A tryptophan on a β-strand, accompanied by phenylalanines, threonines and a glycine-rich stretch, marked the site examined on an FG-GAP repeat domain-containing protein from Nonomuraea. All structures and effects on binding described here came from computation, and none was measured experimentally.

Target sequence: MTASATPDFNADGIGDIFSAATGTLTVWHGEGGNTFGPATAIGPGWTAFSRPIAGDFNGDGISDLLAVQKDTSTLYVWNGRGADNFTTATELGPGWEPYAGTLMSLGDVNNDGHTDIAATRDGTLYIWNGKGANKFSSAIPIGTGWTPHF

Starting 71-residue minibinder: QNIYEFAEEQLNAFKKEQGISSSIRFELEEISRKKLKSGKALIEFKFRNLKTGKYYNLPVLIPLKKYESLQ

The two are predicted to dock like this:
Amino acid sequence: MTASATPDFNADGIGDIFSAATGTLTVWHGEGGNTFGPATAIGPGWTAFSRPIAGDFNGDGISDLLAVQKDTSTLYVWNGRGADNFTTATELGPGWEPYAGTLMSLGDVNNDGHTDIAATRDGTLYIWNGKGANKFSSAIPIGTGWTPHF
Amino acid sequence: QNIYEFAEEQLNAFKKEQGISSSIRFELEEISRKKLKSGKALIEFKFRNLKTGKYYNLPVLIPLKKYESLQ
Repeated sequence: MTASATPDFNADGIGDIFSAATGTLTVWHGEGGNTFGPATAIGPGWTAFSRPIAGDFNGDGISDLLAVQKDTSTLYVWNGRGADNFTTATELGPGWEPYAGTLMSLGDVNNDGHTDIAATRDGTLYIWNGKGANKFSSAIPIGTGWTPHF
Repeated sequence: QNIYEFAEEQLNAFKKEQGISSSIRFELEEISRKKLKSGKALIEFKFRNLKTGKYYNLPVLIPLKKYESLQ
């Protein structure tokens, strides 16, 4: 069993904390024992995007980031390369604005070995199953009544 | 203004925000450019701090007019 915390941006096997709330994507690396290293900035410019979520979306074992570009409703991925190194953004597709506020990373919820994501829209929870290689299924409606919880 | 001068402006602003000395050299590793249907462009600069080896991603959203004026 090799469960590891997500996210892990420096690929050391210990979960990290991250935030883009200031407009600058910042990481605090886990050190084990519930301690974290100093704030490490990855870069500014995040006010143009929704709150990023983390997971291994291309299947290489290194945490990636997803966020929705606010002006175009387009989902983008930055693939992690370890050591807080990321690719530039790769476009995944439009139509994500209704989901951007509730987007979440689930880990593997259909037991296919790929990280899945979810969000709500108009009270309905949707899942997109990851397929590796930065690809996802179409939206799968799970049920209604989710608005009070998101 | 050319794209490299614009990149340097973004880097210098970031260094100031982070308290990184202006004398620390960075290398521009990559430029990614995307025109958006919204009438804006998304430019992303990847930099490497040559003293620490750390990488940084600087996505910048600008009006399309400004994007088209960059060389």

In the starting model, that tryptophan, Trp78, hydrogen-bonded to binder Glu44. The binder's third strand paired with the backbone of target Ile42, while its first helix lay against target Ala41, Gly43 and Pro44. Each design was made from, and compared with, the best so far, termed the reference.

The first design combined S38N and N57L, and predicted binding was improved. In a binder loop, Asn38 rested against target Asp71 and Thr72, which serine had only grazed. On the third strand, Leu57 kept the pairing with target Ile42 but exchanged a hydrogen bond to the Thr87 backbone for nonpolar contact with Trp78. Either replacement could have been responsible, and both were carried forward.

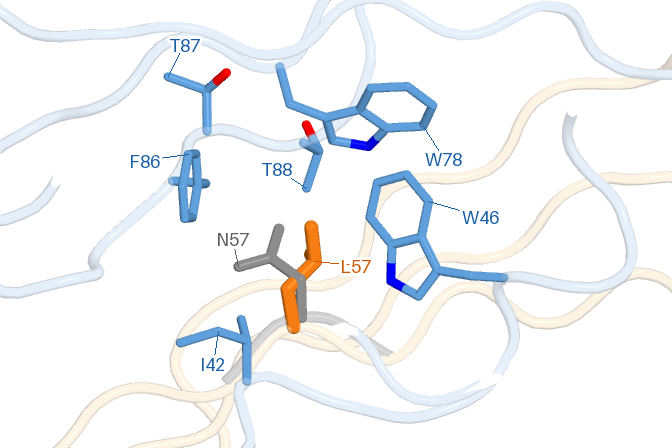
N57L beside target Ile42, Trp78 and Thr87, with the old side chain gray, the new one orange and target residues blue. Only one of the repeated predictions is pictured each time, with dashes for its possible hydrogen bonds; the discussion ignores those that don't recur across predictions.

With N38Q and L57K, predicted binding was greatly reduced. The binder could no longer be placed reliably, leaving no contacts to compare. A charge near target Trp78 may have been costly, although the longer amide in the loop could also have contributed.

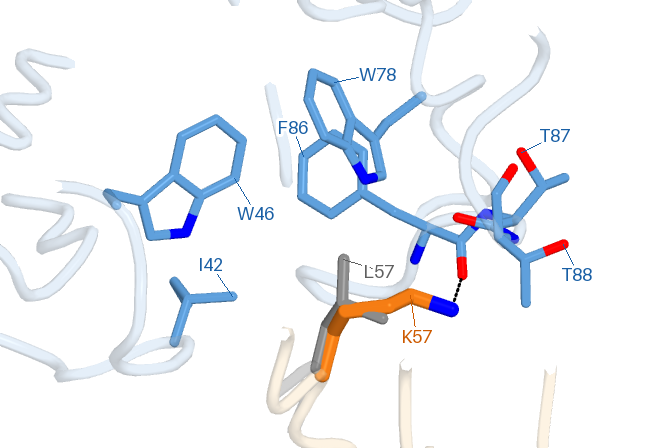
L57K with target Ile42, Trp78 and Phe86.

P59L, on the third strand, improved predicted binding and entered the reference. Leucine retained proline's contacts with target Gly45, Trp46 and Phe49, reached Trp78, and formed a backbone hydrogen bond with Pro44. Proline lacks the amide hydrogen needed for that bond, so the gain plausibly reflected both extended backbone pairing and fuller coverage of the aromatic patch.

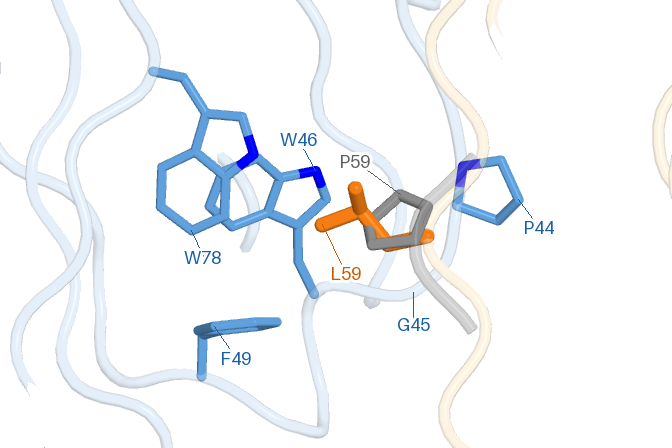
P59L among target Pro44, Trp46, Phe49 and Trp78.

Pairing Y55K with L57E on the same strand sharply reduced predicted binding. Lysine met target Asn85 as tyrosine had, and glutamate hydrogen-bonded to the target Phe86 backbone, but binder Phe14 and Gln18 lost contact with target Ala41. The cost of stripping water from a carboxylate in these aromatic surroundings offered one explanation, though the lysine could not be excluded.

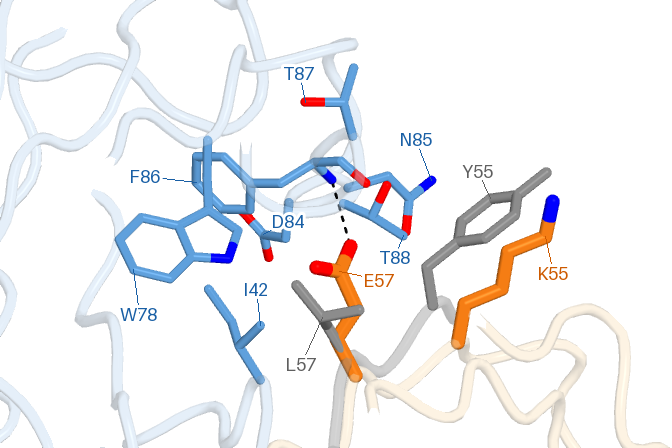
Y55K and L57E near target Ile42, Asn85 and Phe86.

The replacements Y56F and L59V together reduced predicted binding. Binder Val59 kept the backbone bond to target Pro44 and the contact with Gly45, but fell short of Trp46, Phe49 and Trp78. Binder Phe56 also loosened against target Ala41 and Ile42. Backbone pairing apparently could not make up for thinner side-chain packing.

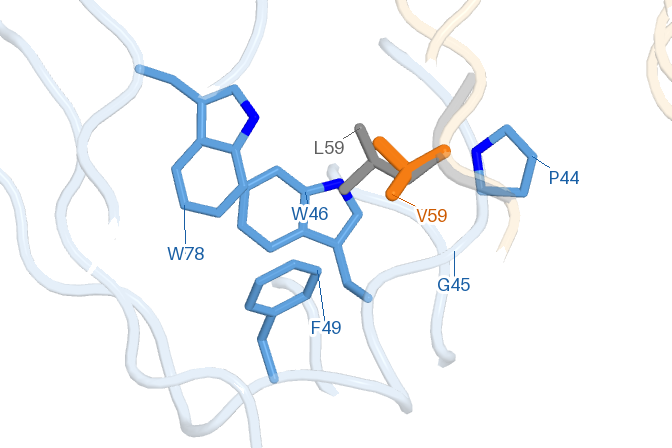
L59V with target Pro44, Gly45, Trp46, Phe49 and Trp78.

When S32H and K40Y were introduced on the first and second strands, predicted binding was reduced. Histidine lay against target Thr88 as serine had, whereas tyrosine gave up lysine's salt bridge to target Asp71 and found no lasting partner. Binder Leu59 also separated from target Trp78. The missing charge pair was a plausible cause, but was not tested alone.

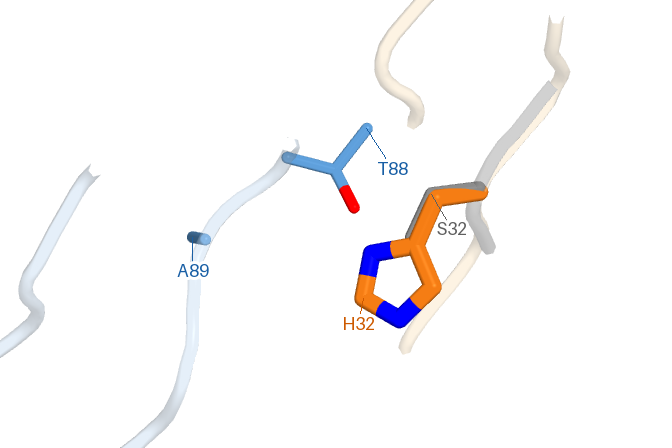
S32H beside target Thr88 and Ala89.

Shortening a second-strand acid through E44D reduced predicted binding. Aspartate preserved the hydrogen bonds to target Trp78 and the Ala89 backbone but no longer packed against Ala89, and binder Asn38 drew away from target Asp71. Glutamate's extra methylene probably allowed the same bonds with a closer fit.

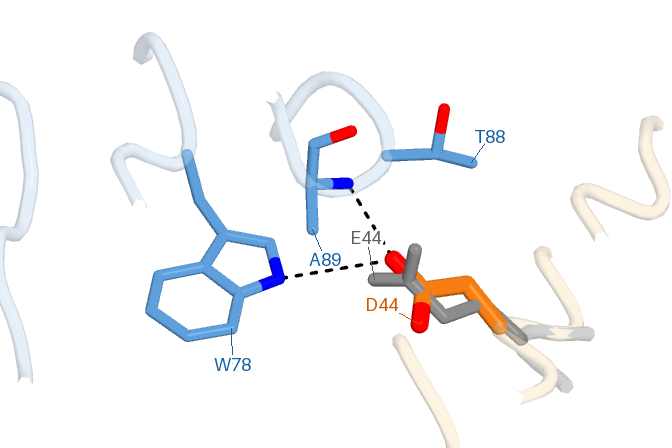
E44D with target Trp78, Thr88 and Ala89.

L61H left predicted binding essentially unchanged. This third-strand position traded contact with target Ala48 for contact with Phe49 and a hydrogen bond to Gln69. Packing lost at binder Leu36, Asn38 and Leu42 may have offset those gains, and leucine was retained.

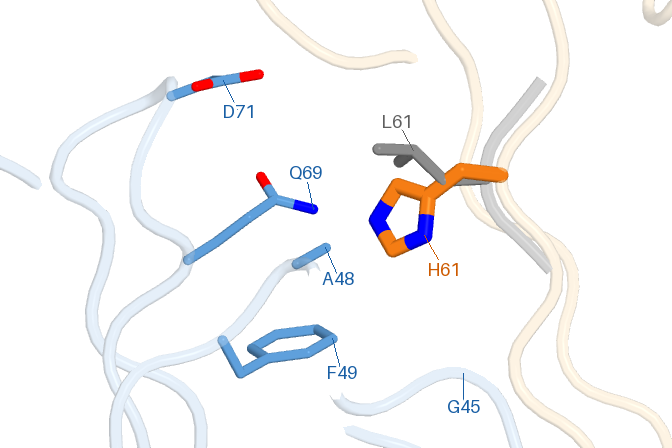
L61H near target Ala48, Phe49 and Gln69.

For the design carrying F14Y and K46V, predicted binding was reduced. In the binder helix, Tyr14 still met target Gly43 and Pro44 but lost Ala41. On the second strand, valine removed a positive charge close to target Arg81, yet also forfeited lysine's hydrogen bonds to Asn85 and the Phe86 backbone. Losses at either position may have outweighed any relief from repulsion.

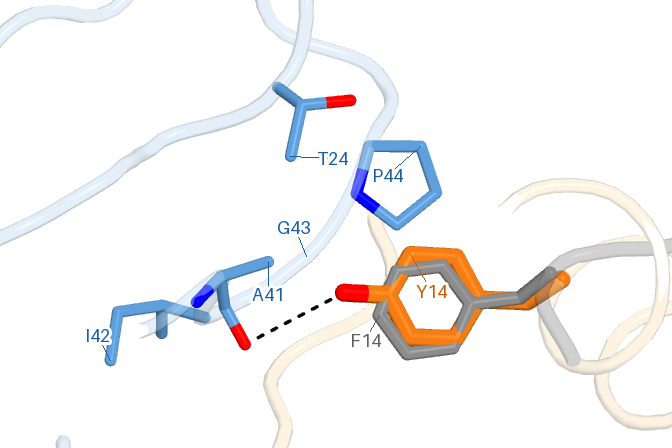
F14Y against target Ala41, Gly43 and Pro44.

After Y55L, predicted binding was about the same, and the reference stood. Leucine contacted target Asn85 just as tyrosine did, suggesting that this third-strand position did not require an aromatic ring.

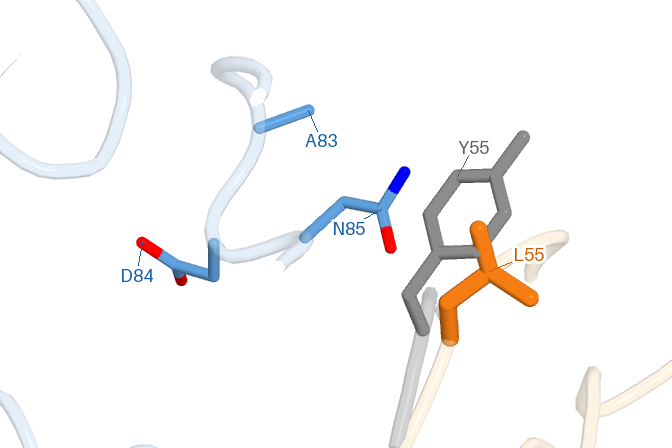
Y55L beside target Asp84 and Asn85.

Combining F14L with L42R greatly reduced predicted binding, and no dependable bound arrangement emerged. In the reference, binder Phe14 covered target Ala41, Gly43 and Pro44, while binder Leu42, on the second strand, touched target Phe49. Removing the broad ring, placing a charge against an aromatic surface, or both could have accounted for the result.

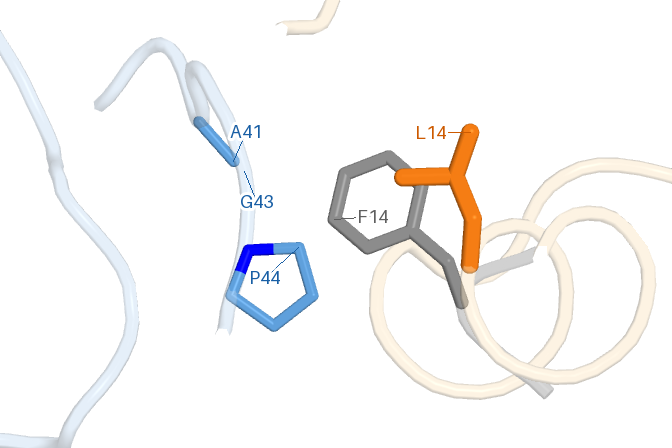
F14L, overlaid on the reference pose, with target Ala41, Gly43 and Pro44.

On the first strand, E30G left predicted binding effectively unchanged and was not adopted. Glycine gave up glutamate's contact with target Thr88, which binder Lys46 now touched, so the acidic side chain appeared dispensable.

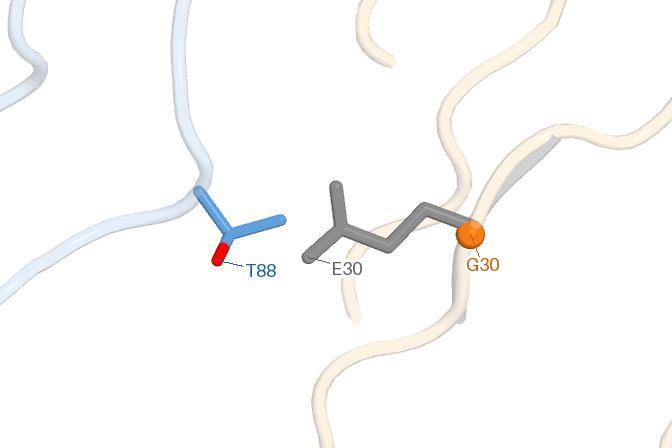
E30G next to target Thr88.

R33E together with L57N improved predicted binding, and this design became the reference. First-strand position 33 had no persistent target partner with either side chain. The restored Asn57 maintained the pairing with target Ile42 and regained its hydrogen bond to the Thr87 backbone. That bond may have helped, as may an indirect effect of the charge reversal. The result also cautioned against crediting leucine for the first design's gain.

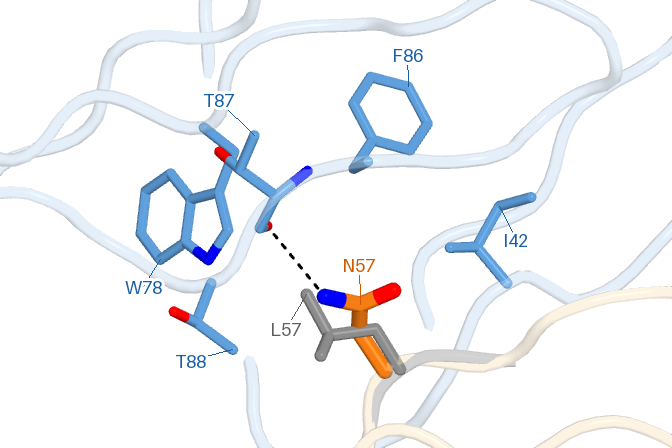
L57N with target Ile42, Trp78 and Thr87.

With the helix replacement E17H, predicted binding was nearly unchanged. Histidine only brushed target Thr24, to which glutamate had hydrogen-bonded, implying that the bond contributed little. Glutamate stayed in the reference.

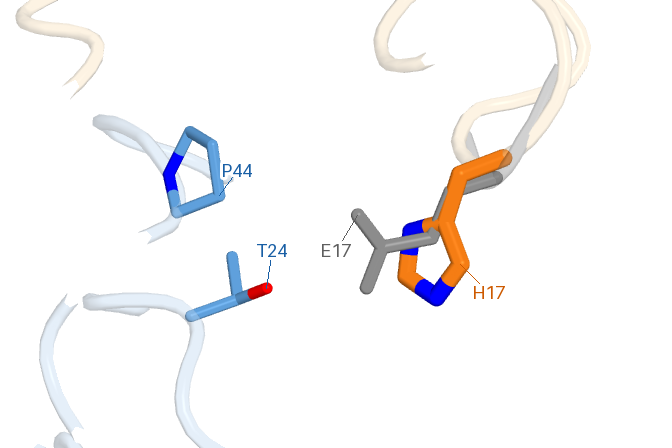
E17H near target Thr24 and Pro44.

The reversion L59P reduced predicted binding. Proline still touched target Gly45 and Phe49, but lost the backbone bond to Pro44 and the contacts with Trp46 and Trp78. This mirrored the earlier single replacement and supported leucine's value in a second sequence background.

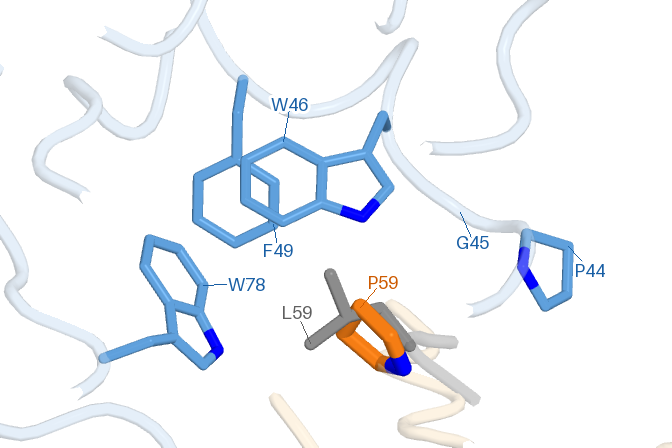
L59P among target Pro44, Trp46, Phe49 and Trp78.

S32A left predicted binding essentially unchanged and was not kept. Alanine sat against target Thr88 as serine had, so the hydroxyl at this first-strand position seemed unnecessary.

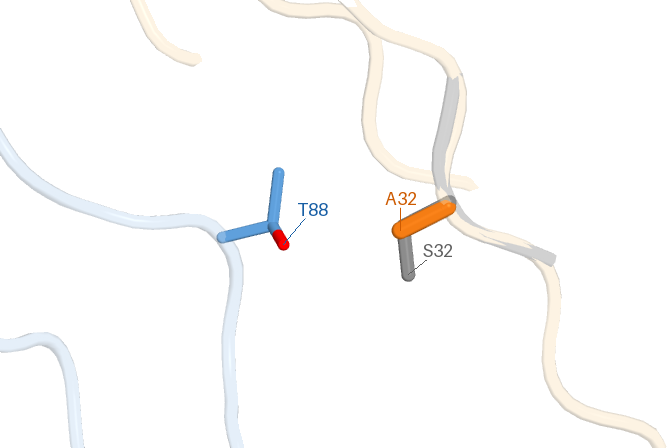
S32A beside target Thr88.

The best design overall was therefore the one produced by R33E and L57N. It differed from the start by R33E, S38N and P59L, and its predicted binding was greatly improved, with a confidently modelled interface.

Final sequence: QNIYEFAEEQLNAFKKEQGISSSIRFELEEISEKKLKNGKALIEFKFRNLKTGKYYNLLVLIPLKKYESLQ

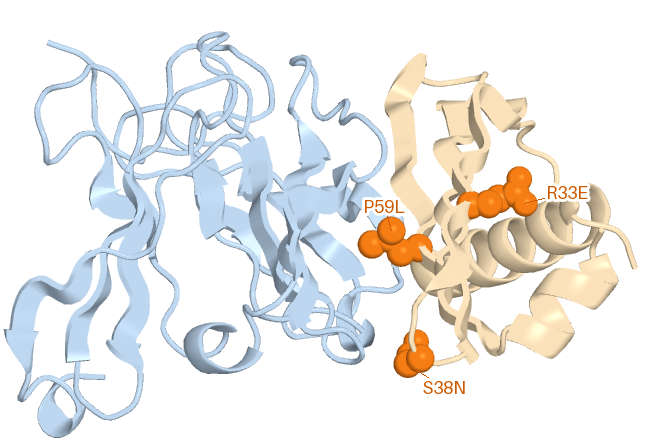
The final complex, with the target pale blue, the binder pale orange and side chains that differ from the start as orange spheres.

Taken together, the predictions favored a binder whose third strand paired with the target backbone at Ile42 and Pro44. The clearest preferences were for leucine at binder position 59, offering a backbone amide hydrogen and nonpolar reach to target Trp46, Phe49 and Trp78, and for glutamate at binder position 44, spanning target Trp78 and Ala89. Proline and aspartate, respectively, were disfavored there.

Paired replacements pointed less firmly to binder Phe14 and Leu42 for nonpolar packing, Asn38 and Lys40 facing target Asp71, Lys46 as a hydrogen-bond donor, and an uncharged residue at 57. Binder positions 17, 30, 32, 55 and 61 each tolerated the single replacement tried. The changes most worth avoiding appeared to be charges at binder positions 42 and 57, beside the target's aromatic residues, since every design with a large predicted loss carried one.